A glutamine on one of the helices of YmcA, a cell fate regulator from Kurthia, lies against the first binding loop (CDR1) of a 121-residue nanobody. Around it, this target offers charged side chains and a hydrophobic patch, which is met by the third loop (CDR3). Every structure and change in binding here comes from computation, not measurement.

Target: MPERFSNEDIKRKAQQIAAQIEQSEEVAFFKRAEAQLNNNKKVQKKIAEIKLLQKQAVNLQHYGKYAAQHEVEAKIDALQQEIDDMPIVDQFKGVHKDVNELLQLVAKTMADHLEK

Starting binder: EVQLVESGGGLVQPGRSLTLSCAASGFTIRGTVMTWYRQAPGKQRELVAFIDSGGTNYADSVKGRFTISRDNAKNSIYLQMNSLRPEDTALYYCAAGDAISGLLPRHADYWGQGTQVTVSS

Computed backbone of the complex, before any changes:
């Protein structure tokens, strides 16, 4: 077998390398962000409380207790809003979007160069 | 038993529209971050949009063309896809997680099986 790849093989390998870079950088970014959020005791407490209320809402629905279900759901909504309003959470959403967009640009730039 | 079931995919011509649905059962989507991802053959899975109680967020490639929405009463989310292009061809996945896991694409608590969208003449 020749050691040389076809133009299509070279393009595919470059895309695979770009995907590996995106995956590695994405994982490192998310591990850092996850650690920062996990160190925030207010966020962790609110997430745990939401999970308990979610289980209660499913049970109340199962037993036809719809008025109580709606009260629990209102508490879930309020807690989720409190989380979403926290600066660290809002900052994380912005950085996540920026990193994803950068990685997509790298993949596209590499693909475009191989086409030339 | 927890399930996310996507539907609404299909074959459409460029410039047309589709609405994808993701129905959840066995858990409530209230208090979750709900996300649409897509994956084309040979490409990495990419973020399309996510929604929580604080609002929506979109990938730049779909902004202005796609709209994510939530219907808590139906325990479902939707993706309205307008002005479809061939590069939108992909398997579209719905995912759910909490405020941390729902924002980490490999750590979402629940995933659907996906619905195929093909944009071609």
């Amino acid at each position: 077998m020749p050691e040389r790849f076809s133009n299509e093989d070279i393009k595919r390998k470059a895309q695979q390398i770009a995907a590996q870079i995106e995956q590695s950088e994405e994982v490192a970014f998310f591990k850092r962000a996850e650690a920062q959020l996990n160190n925030n005791k207010k966020v962790q407490k609110k997430i745990a409380e939401i999970k308990l209320l979610q289980k209660q809402a499913v049970n109340l629905q199962h037993y036809g207790k719809y008025a109580a279900q709606h009260e629990v759901e209102a508490k879930i909504d309020a807690l989720q809003q409190e989380i979403d309003d926290m600066p660290i959470v809002d900052q994380f959403k912005g950085v996540h979007k920026d990193v994803n967009e950068l990685l997509q640009l790298v993949a596209k730039t590499m693909a475009d160069h191989l086409e030339k | 038993e927890v399930q996310l079931v996507e539907s609404g995919g299909g074959l459409v011509q460029p410039g047309r529209s589709l609405t994808l649905s993701c129905a959840a059962s066995g858990f409530t989507i209230r208090g979750t971050v709900m996300t649409w991802y897509r994956q084309a053959p040979g490409k990495q899975r990419e973020l399309v949009a996510f929604i929580d109680s604080g609002g929506t967020n979109y990938a730049d490639s779909v902004k202005g063309r796609f709209t994510i929405s939530r219907d808590n009463a139906k325990n479902s989310i939707y993706l309205q896809m307008n002005s479809l292009r061939p590069e939108d061809t992909a398997l579209y996945y719905c995912a759910a997680g909490d405020a941390i896991s729902g924002l980490l694409p490999r750590h979402a608590d629940y995933w659907g099986q996906g619905t195929q969208v093909t944009v071609s003449s």

Numbering runs sequentially along each chain, making that glutamine target Q54. Each trial mutates the parent, meaning the best design so far.

## Trial 1: Y58L and L104R

Problem: Would you expect Y58L in CDR2 and L104R in CDR3 to loosen the binder's hold?

Solution: No, the predicted hold tightens, and both mutations carry forward. L104 rests against target F30 and F92, whereas R104 forms a salt bridge with target E34. Position 58 only grazes the target with either side chain, and binder D60 gains a backbone hydrogen bond to target E101. The new charge pair plausibly helps, though this trial cannot separate the mutations.

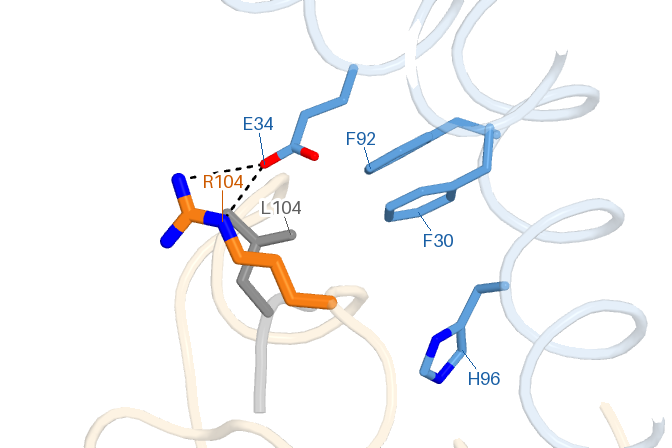
L104R beside target F30, E34, F92 and H96, with the old side chain gray, the new one orange and target residues blue. The close-ups each come from a single predicted structure, whose polar contacts are dashed; a bond that most other predictions lack is treated as absent in the text.

## Trial 2: S53Q

Problem: Would S53Q in CDR2 disrupt binding?

Solution: No, predicted binding looks undisturbed, and the parent stays. Glutamine keeps serine's packing against target Q80 but gives up its hydrogen bond to target D84, suggesting that this bond contributes little.

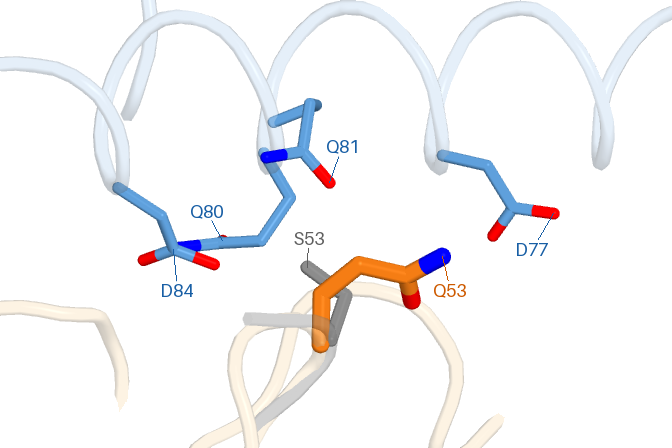
S53Q beside target Q80 and D84.

## Trial 3: F27W and G31D

Problem: Where does a variant with F27W and G31D, both in CDR1, land relative to the parent?

Solution: Far below it in predicted binding. In the parent, F27 brushes target V58, while G31 lies just within reach of target I50, Q54, I76 and Q80. The variant cannot be placed reliably, so contacts cannot tell us which mutation is responsible.

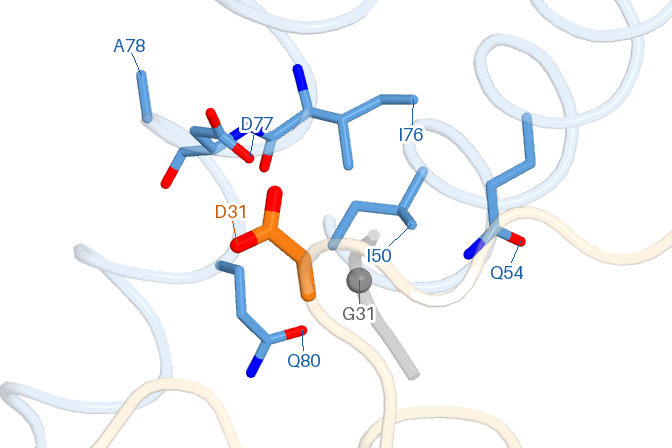
G31D laid onto the parent's pose, near target I50, Q54, I76 and Q80.

## Trial 4: G31Y and D98Q

Problem: Would you expect G31Y in CDR1 and D98Q in CDR3 to loosen the hold?

Solution: Yes, the modelled hold loosens greatly, leaving no dependable pose. The parent's D98 packs against target I47 and K51 and forms a salt bridge with that lysine. Glutamine removes the charge, while tyrosine puts a large ring where glycine has no side chain. Either could be costly.

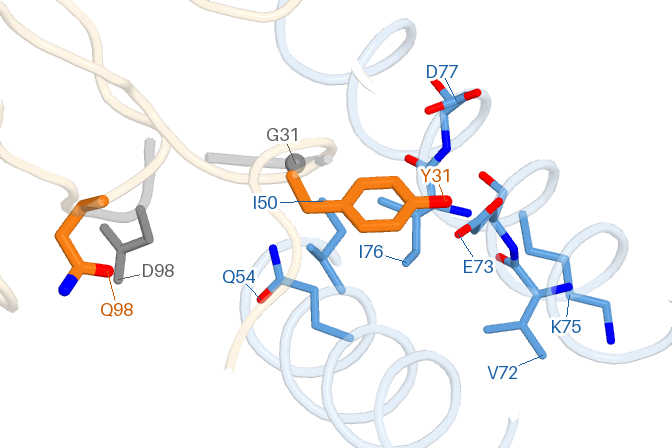
G31Y and D98Q laid onto the parent's pose, with target I50, Q54, E73 and I76.

## Trial 5: R30W and D52I

Problem: Would R30W in CDR1 and D52I in CDR2 disrupt binding?

Solution: Yes, predicted binding is severely disrupted. In the parent, R30 forms salt bridges with target E73 and D77, and D52 forms one with target K93. Hydrophobic replacements can supply neither pairing, which may explain why the variant has no clear placement.

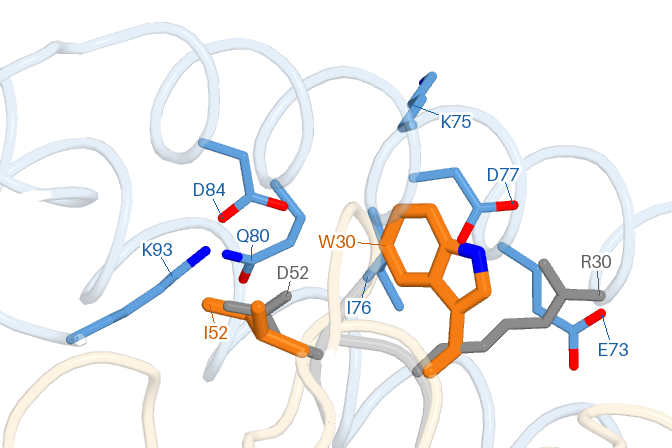
R30W and D52I laid onto the parent's pose, near target E73, D77, D84 and K93.

## Trial 6: G31V and D98N

Problem: Where does the variant with G31V and D98N land relative to the parent?

Solution: Far below it, with no trustworthy computed pose. These side chains are smaller than those of trial 4, yet valine still adds bulk and restricts the backbone, and asparagine still offers target K51 no charge. The two possible costs remain entangled.

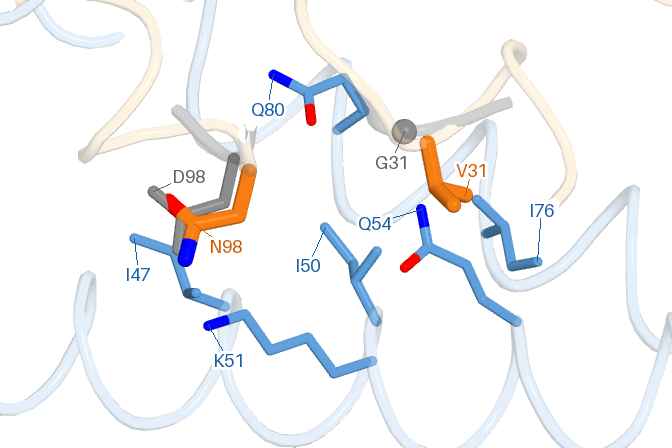
G31V and D98N laid onto the parent's pose, near target I47, I50, K51 and Q54.

## Trial 7: S53N

Problem: Would you expect S53N to loosen the hold?

Solution: No, the predicted hold is about the same, and the parent keeps serine. Like glutamine, asparagine lies against target Q80 and loses the hydrogen bond to target D84. This position appears to tolerate polar side chains of different lengths.

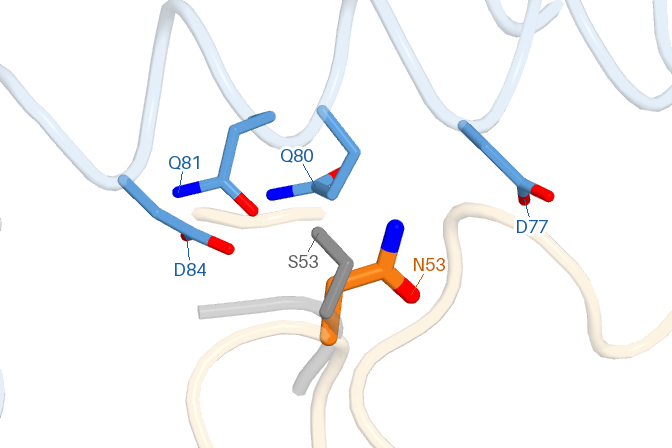
S53N beside target Q80 and D84.

## Trial 8: R30K

Problem: Would R30K disrupt binding?

Solution: Yes, computed binding suffers badly, and the pose becomes uncertain. R30 bridges to target E73 and D77 and makes a backbone hydrogen bond with target Q54. Lysine keeps the positive charge, so charge alone seems insufficient. Arginine's broad guanidinium group probably spans the two acids in a way that a single amino group cannot.

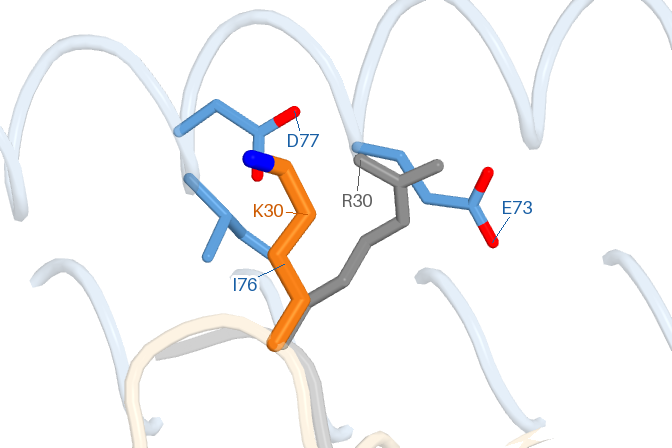
R30K laid onto the parent's pose, near target E73, I76 and D77.

## Trial 9: F27W

Problem: Where does F27W alone land relative to the parent?

Solution: Above it in predicted binding, so W27 carries forward. Where phenylalanine only skims target V58, the larger tryptophan lies against target Q54. That glutamine also gains a backbone-to-backbone hydrogen bond with binder T28 and a hydrogen bond with binder T32, while binder R30 now packs against target I76.

CDR2 gives up some contacts with target D84 and K93, but a better seated CDR1 seems to outweigh them. In hindsight, G31D is the likely liability in trial 3.

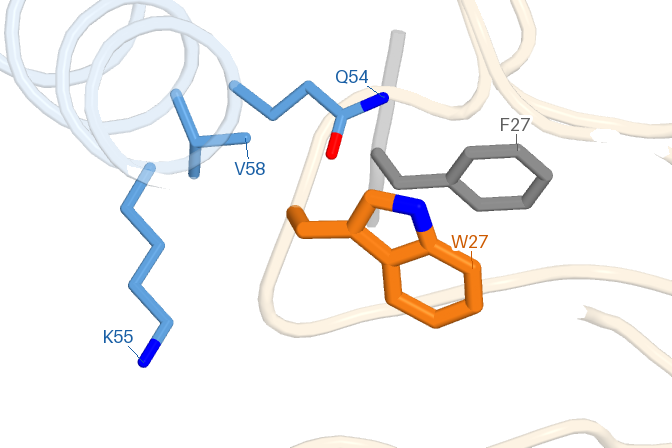
F27W beside target Q54, K55 and V58.

## Trial 10: R30F and G31N

Problem: Would you expect R30F and G31N to loosen the hold?

Solution: Yes, the predicted hold is far looser, and no reliable pose emerges. Phenylalanine cannot reproduce arginine's salt bridges to target E73 and D77, and asparagine may crowd the space beside target I50 and I76. Their separate effects are unknown.

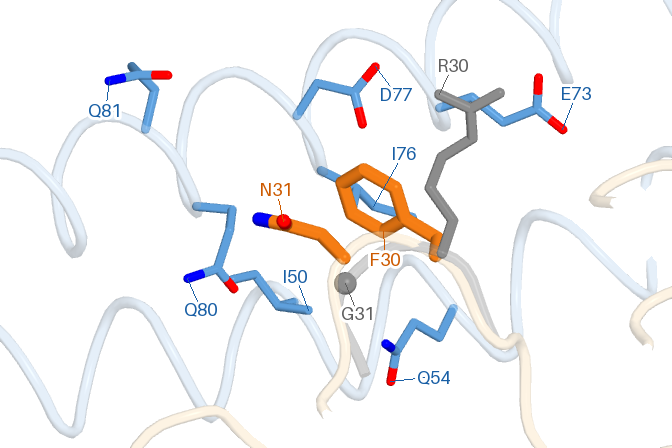
R30F and G31N laid onto the parent's pose, near target I50, E73, I76 and D77.

## Trial 11: R104L

Problem: Would R104L disrupt binding?

Solution: Yes, modelled binding falls sharply. Leucine keeps contact with target F30 and adds target F29, but the salt bridge to target E34 disappears. Over in CDR1, T28 and T32 lose their hydrogen bonds to target Q54, and R30 leaves target I76. This single mutation supports arginine as a source of the gain in trial 1.

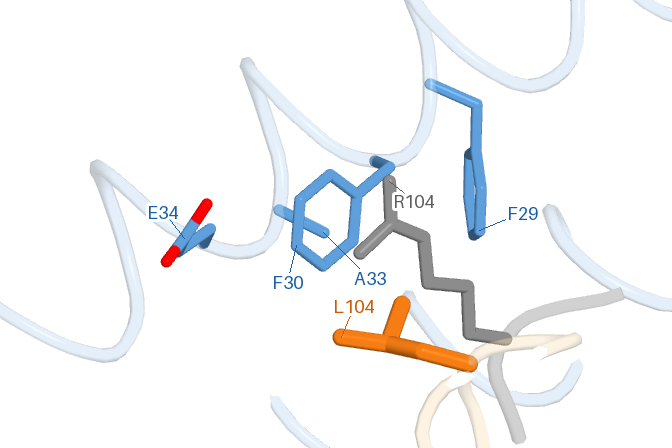
R104L beside target F29, F30 and E34.

## Trial 12: G31N and I100F

Problem: Where does a variant with G31N in CDR1 and I100F in CDR3 land relative to the parent?

Solution: Far below it in the prediction, without a credible pose. The parent's I100 nestles among target L37, I47 and F92, and its G31 lightly touches the target helices. Both mutations add volume, so crowding at either site is possible.

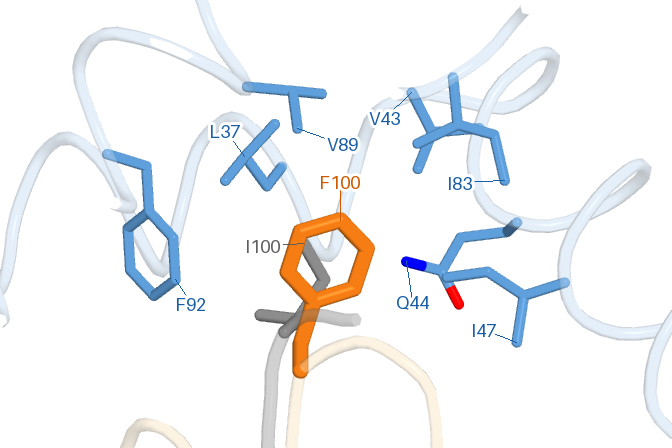
I100F among target L37, I47, I83 and F92.

## Trial 13: W27T and R104Y

Problem: Would you expect W27T and R104Y to loosen the hold?

Solution: Yes, the computed hold weakens greatly, and the pose shifts. Threonine scarcely reaches target Q54, which loses its hydrogen bonds with binder T28 and T32. Tyrosine lies against target F30 and H96 but has no charge for target E34. Both mutations may contribute.

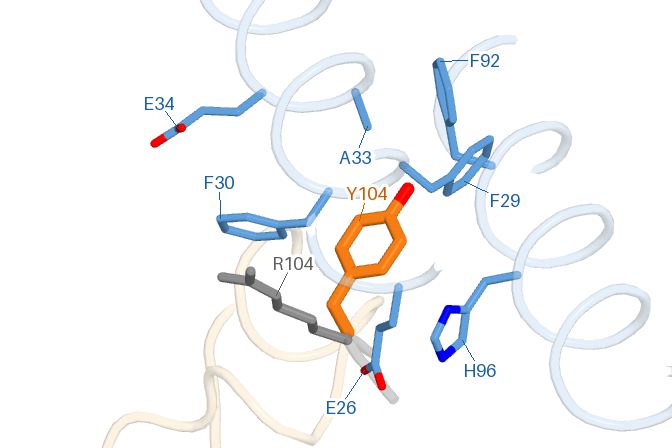
R104Y beside target F30, E34 and H96.

## Trial 14: D98Y

Problem: Would D98Y disrupt binding?

Solution: Yes, predicted binding weakens. Tyrosine retains packing with target I47 and K51, reaches target I50 and hydrogen bonds to target Q54, but forfeits the salt bridge to K51. The pose shifts, and CDR1 trades some hydrogen bonds for others. The broader contact apparently fails to repay the lost charge pair and the rearrangement.

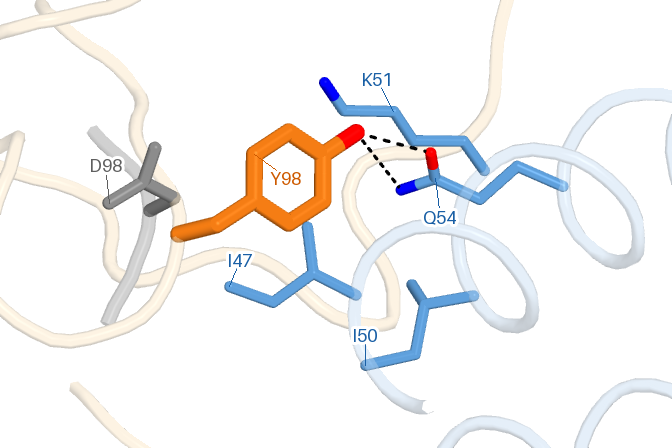
D98Y beside target I47, I50, K51 and Q54.

## Trial 15: F50M and R104Q

Problem: Where does a variant with F50M in CDR2 and R104Q in CDR3 land relative to the parent?

Solution: Far below it in modelled binding. F50 rests on target H96, which methionine hardly reaches. The new glutamine meets target F92 and makes no bridge to target E34, and CDR1 again loses hydrogen bonds to target Q54. This fits the other neutral replacements for R104, although F50M may share the blame.

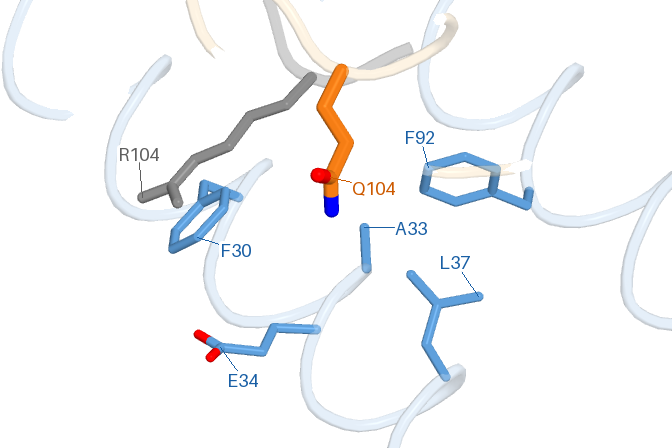
R104Q beside target F30, E34 and F92.

## Trial 16: I100F

Problem: Would you expect I100F alone to loosen the hold?

Solution: Yes, the predicted loss is large. The ring keeps contact with target L37 and F92 but exchanges target I47 for V89. Binder D109 gains a salt bridge to target K51, while binder R30, E46 and L47 lose packing against target I76, Q104 and N100, respectively. The patch seems to select for shape as well as hydrophobicity.

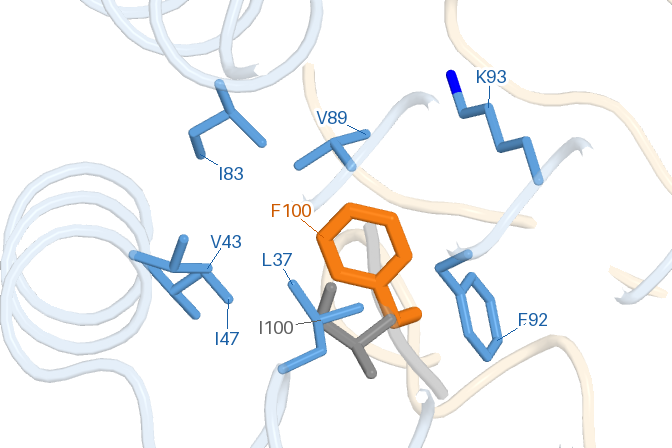
I100F among target L37, I47, V89 and F92.

## Trial 17: L103R and R106D

Problem: Would L103R and R106D, both in CDR3, disrupt binding?

Solution: No, they enhance predicted binding, and both are kept. Like leucine, R103 packs against target F92, K93 and H96, presumably using its long aliphatic stem. However, it loses a backbone hydrogen bond to H96 and brings a like charge near K93. Binder R106 only brushes target L103, and D106 makes no lasting contact. Binder S53 and P105 also lose some packing, so the contacts do not explain the gain.

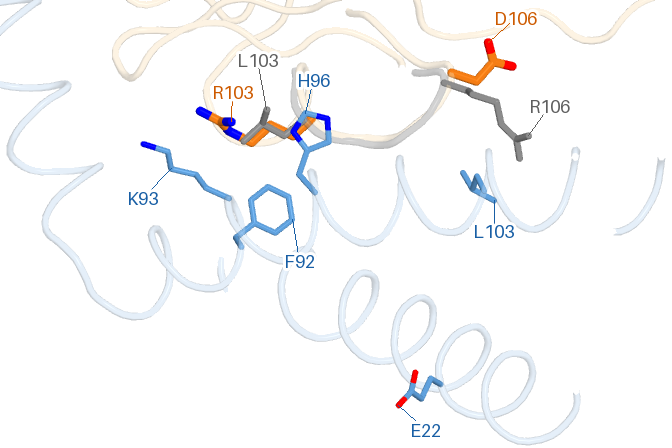
L103R and R106D with target F92, K93, H96 and L103.

## The resulting design

The best design comes from trial 17 and carries F27W, Y58L, L103R, L104R and R106D. Its predicted binding ranks far above that of the starting binder.

Final binder: EVQLVESGGGLVQPGRSLTLSCAASGWTIRGTVMTWYRQAPGKQRELVAFIDSGGTNLADSVKGRFTISRDNAKNSIYLQMNSLRPEDTALYYCAAGDAISGRRPDHADYWGQGTQVTVSS

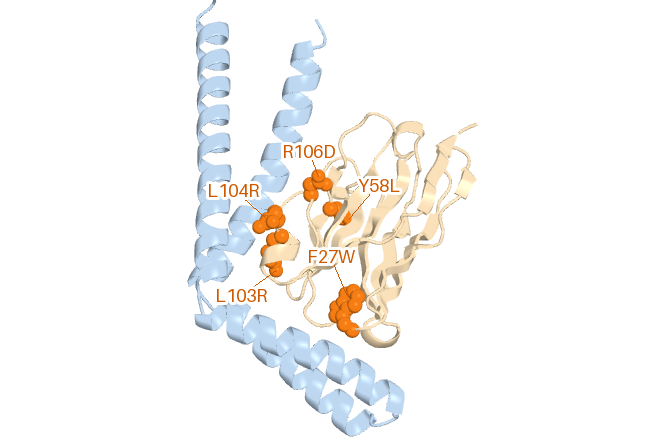
The whole final complex, with the target pale blue, the binder pale orange and side chains that differ from the start as orange spheres.

## What this target wants

The predictions favor a binder anchored through CDR1 and CDR3. In CDR1, they favor tryptophan at 27 against target Q54, accompanied by hydrogen bonds from binder T28 and T32, and arginine at 30 to pair with target E73 and D77. Glycine is the safest choice at 31, since every variant replacing it fares far worse, although each also carries a second mutation.

In CDR3, they favor aspartate at 98 for target K51, isoleucine at 100 for target L37, I47 and F92, and arginine at 104 for target E34. Binder R103 and D106 are supported only as a pair, and binder L58 is never tested alone. Position 53 in CDR2 accepts serine, asparagine or glutamine.

The predictions argue against trading the salt bridges at 98 and 104 for extra packing, and against assuming that similar side chains are interchangeable: both lysine at 30 and phenylalanine at 100 carry a large computed cost.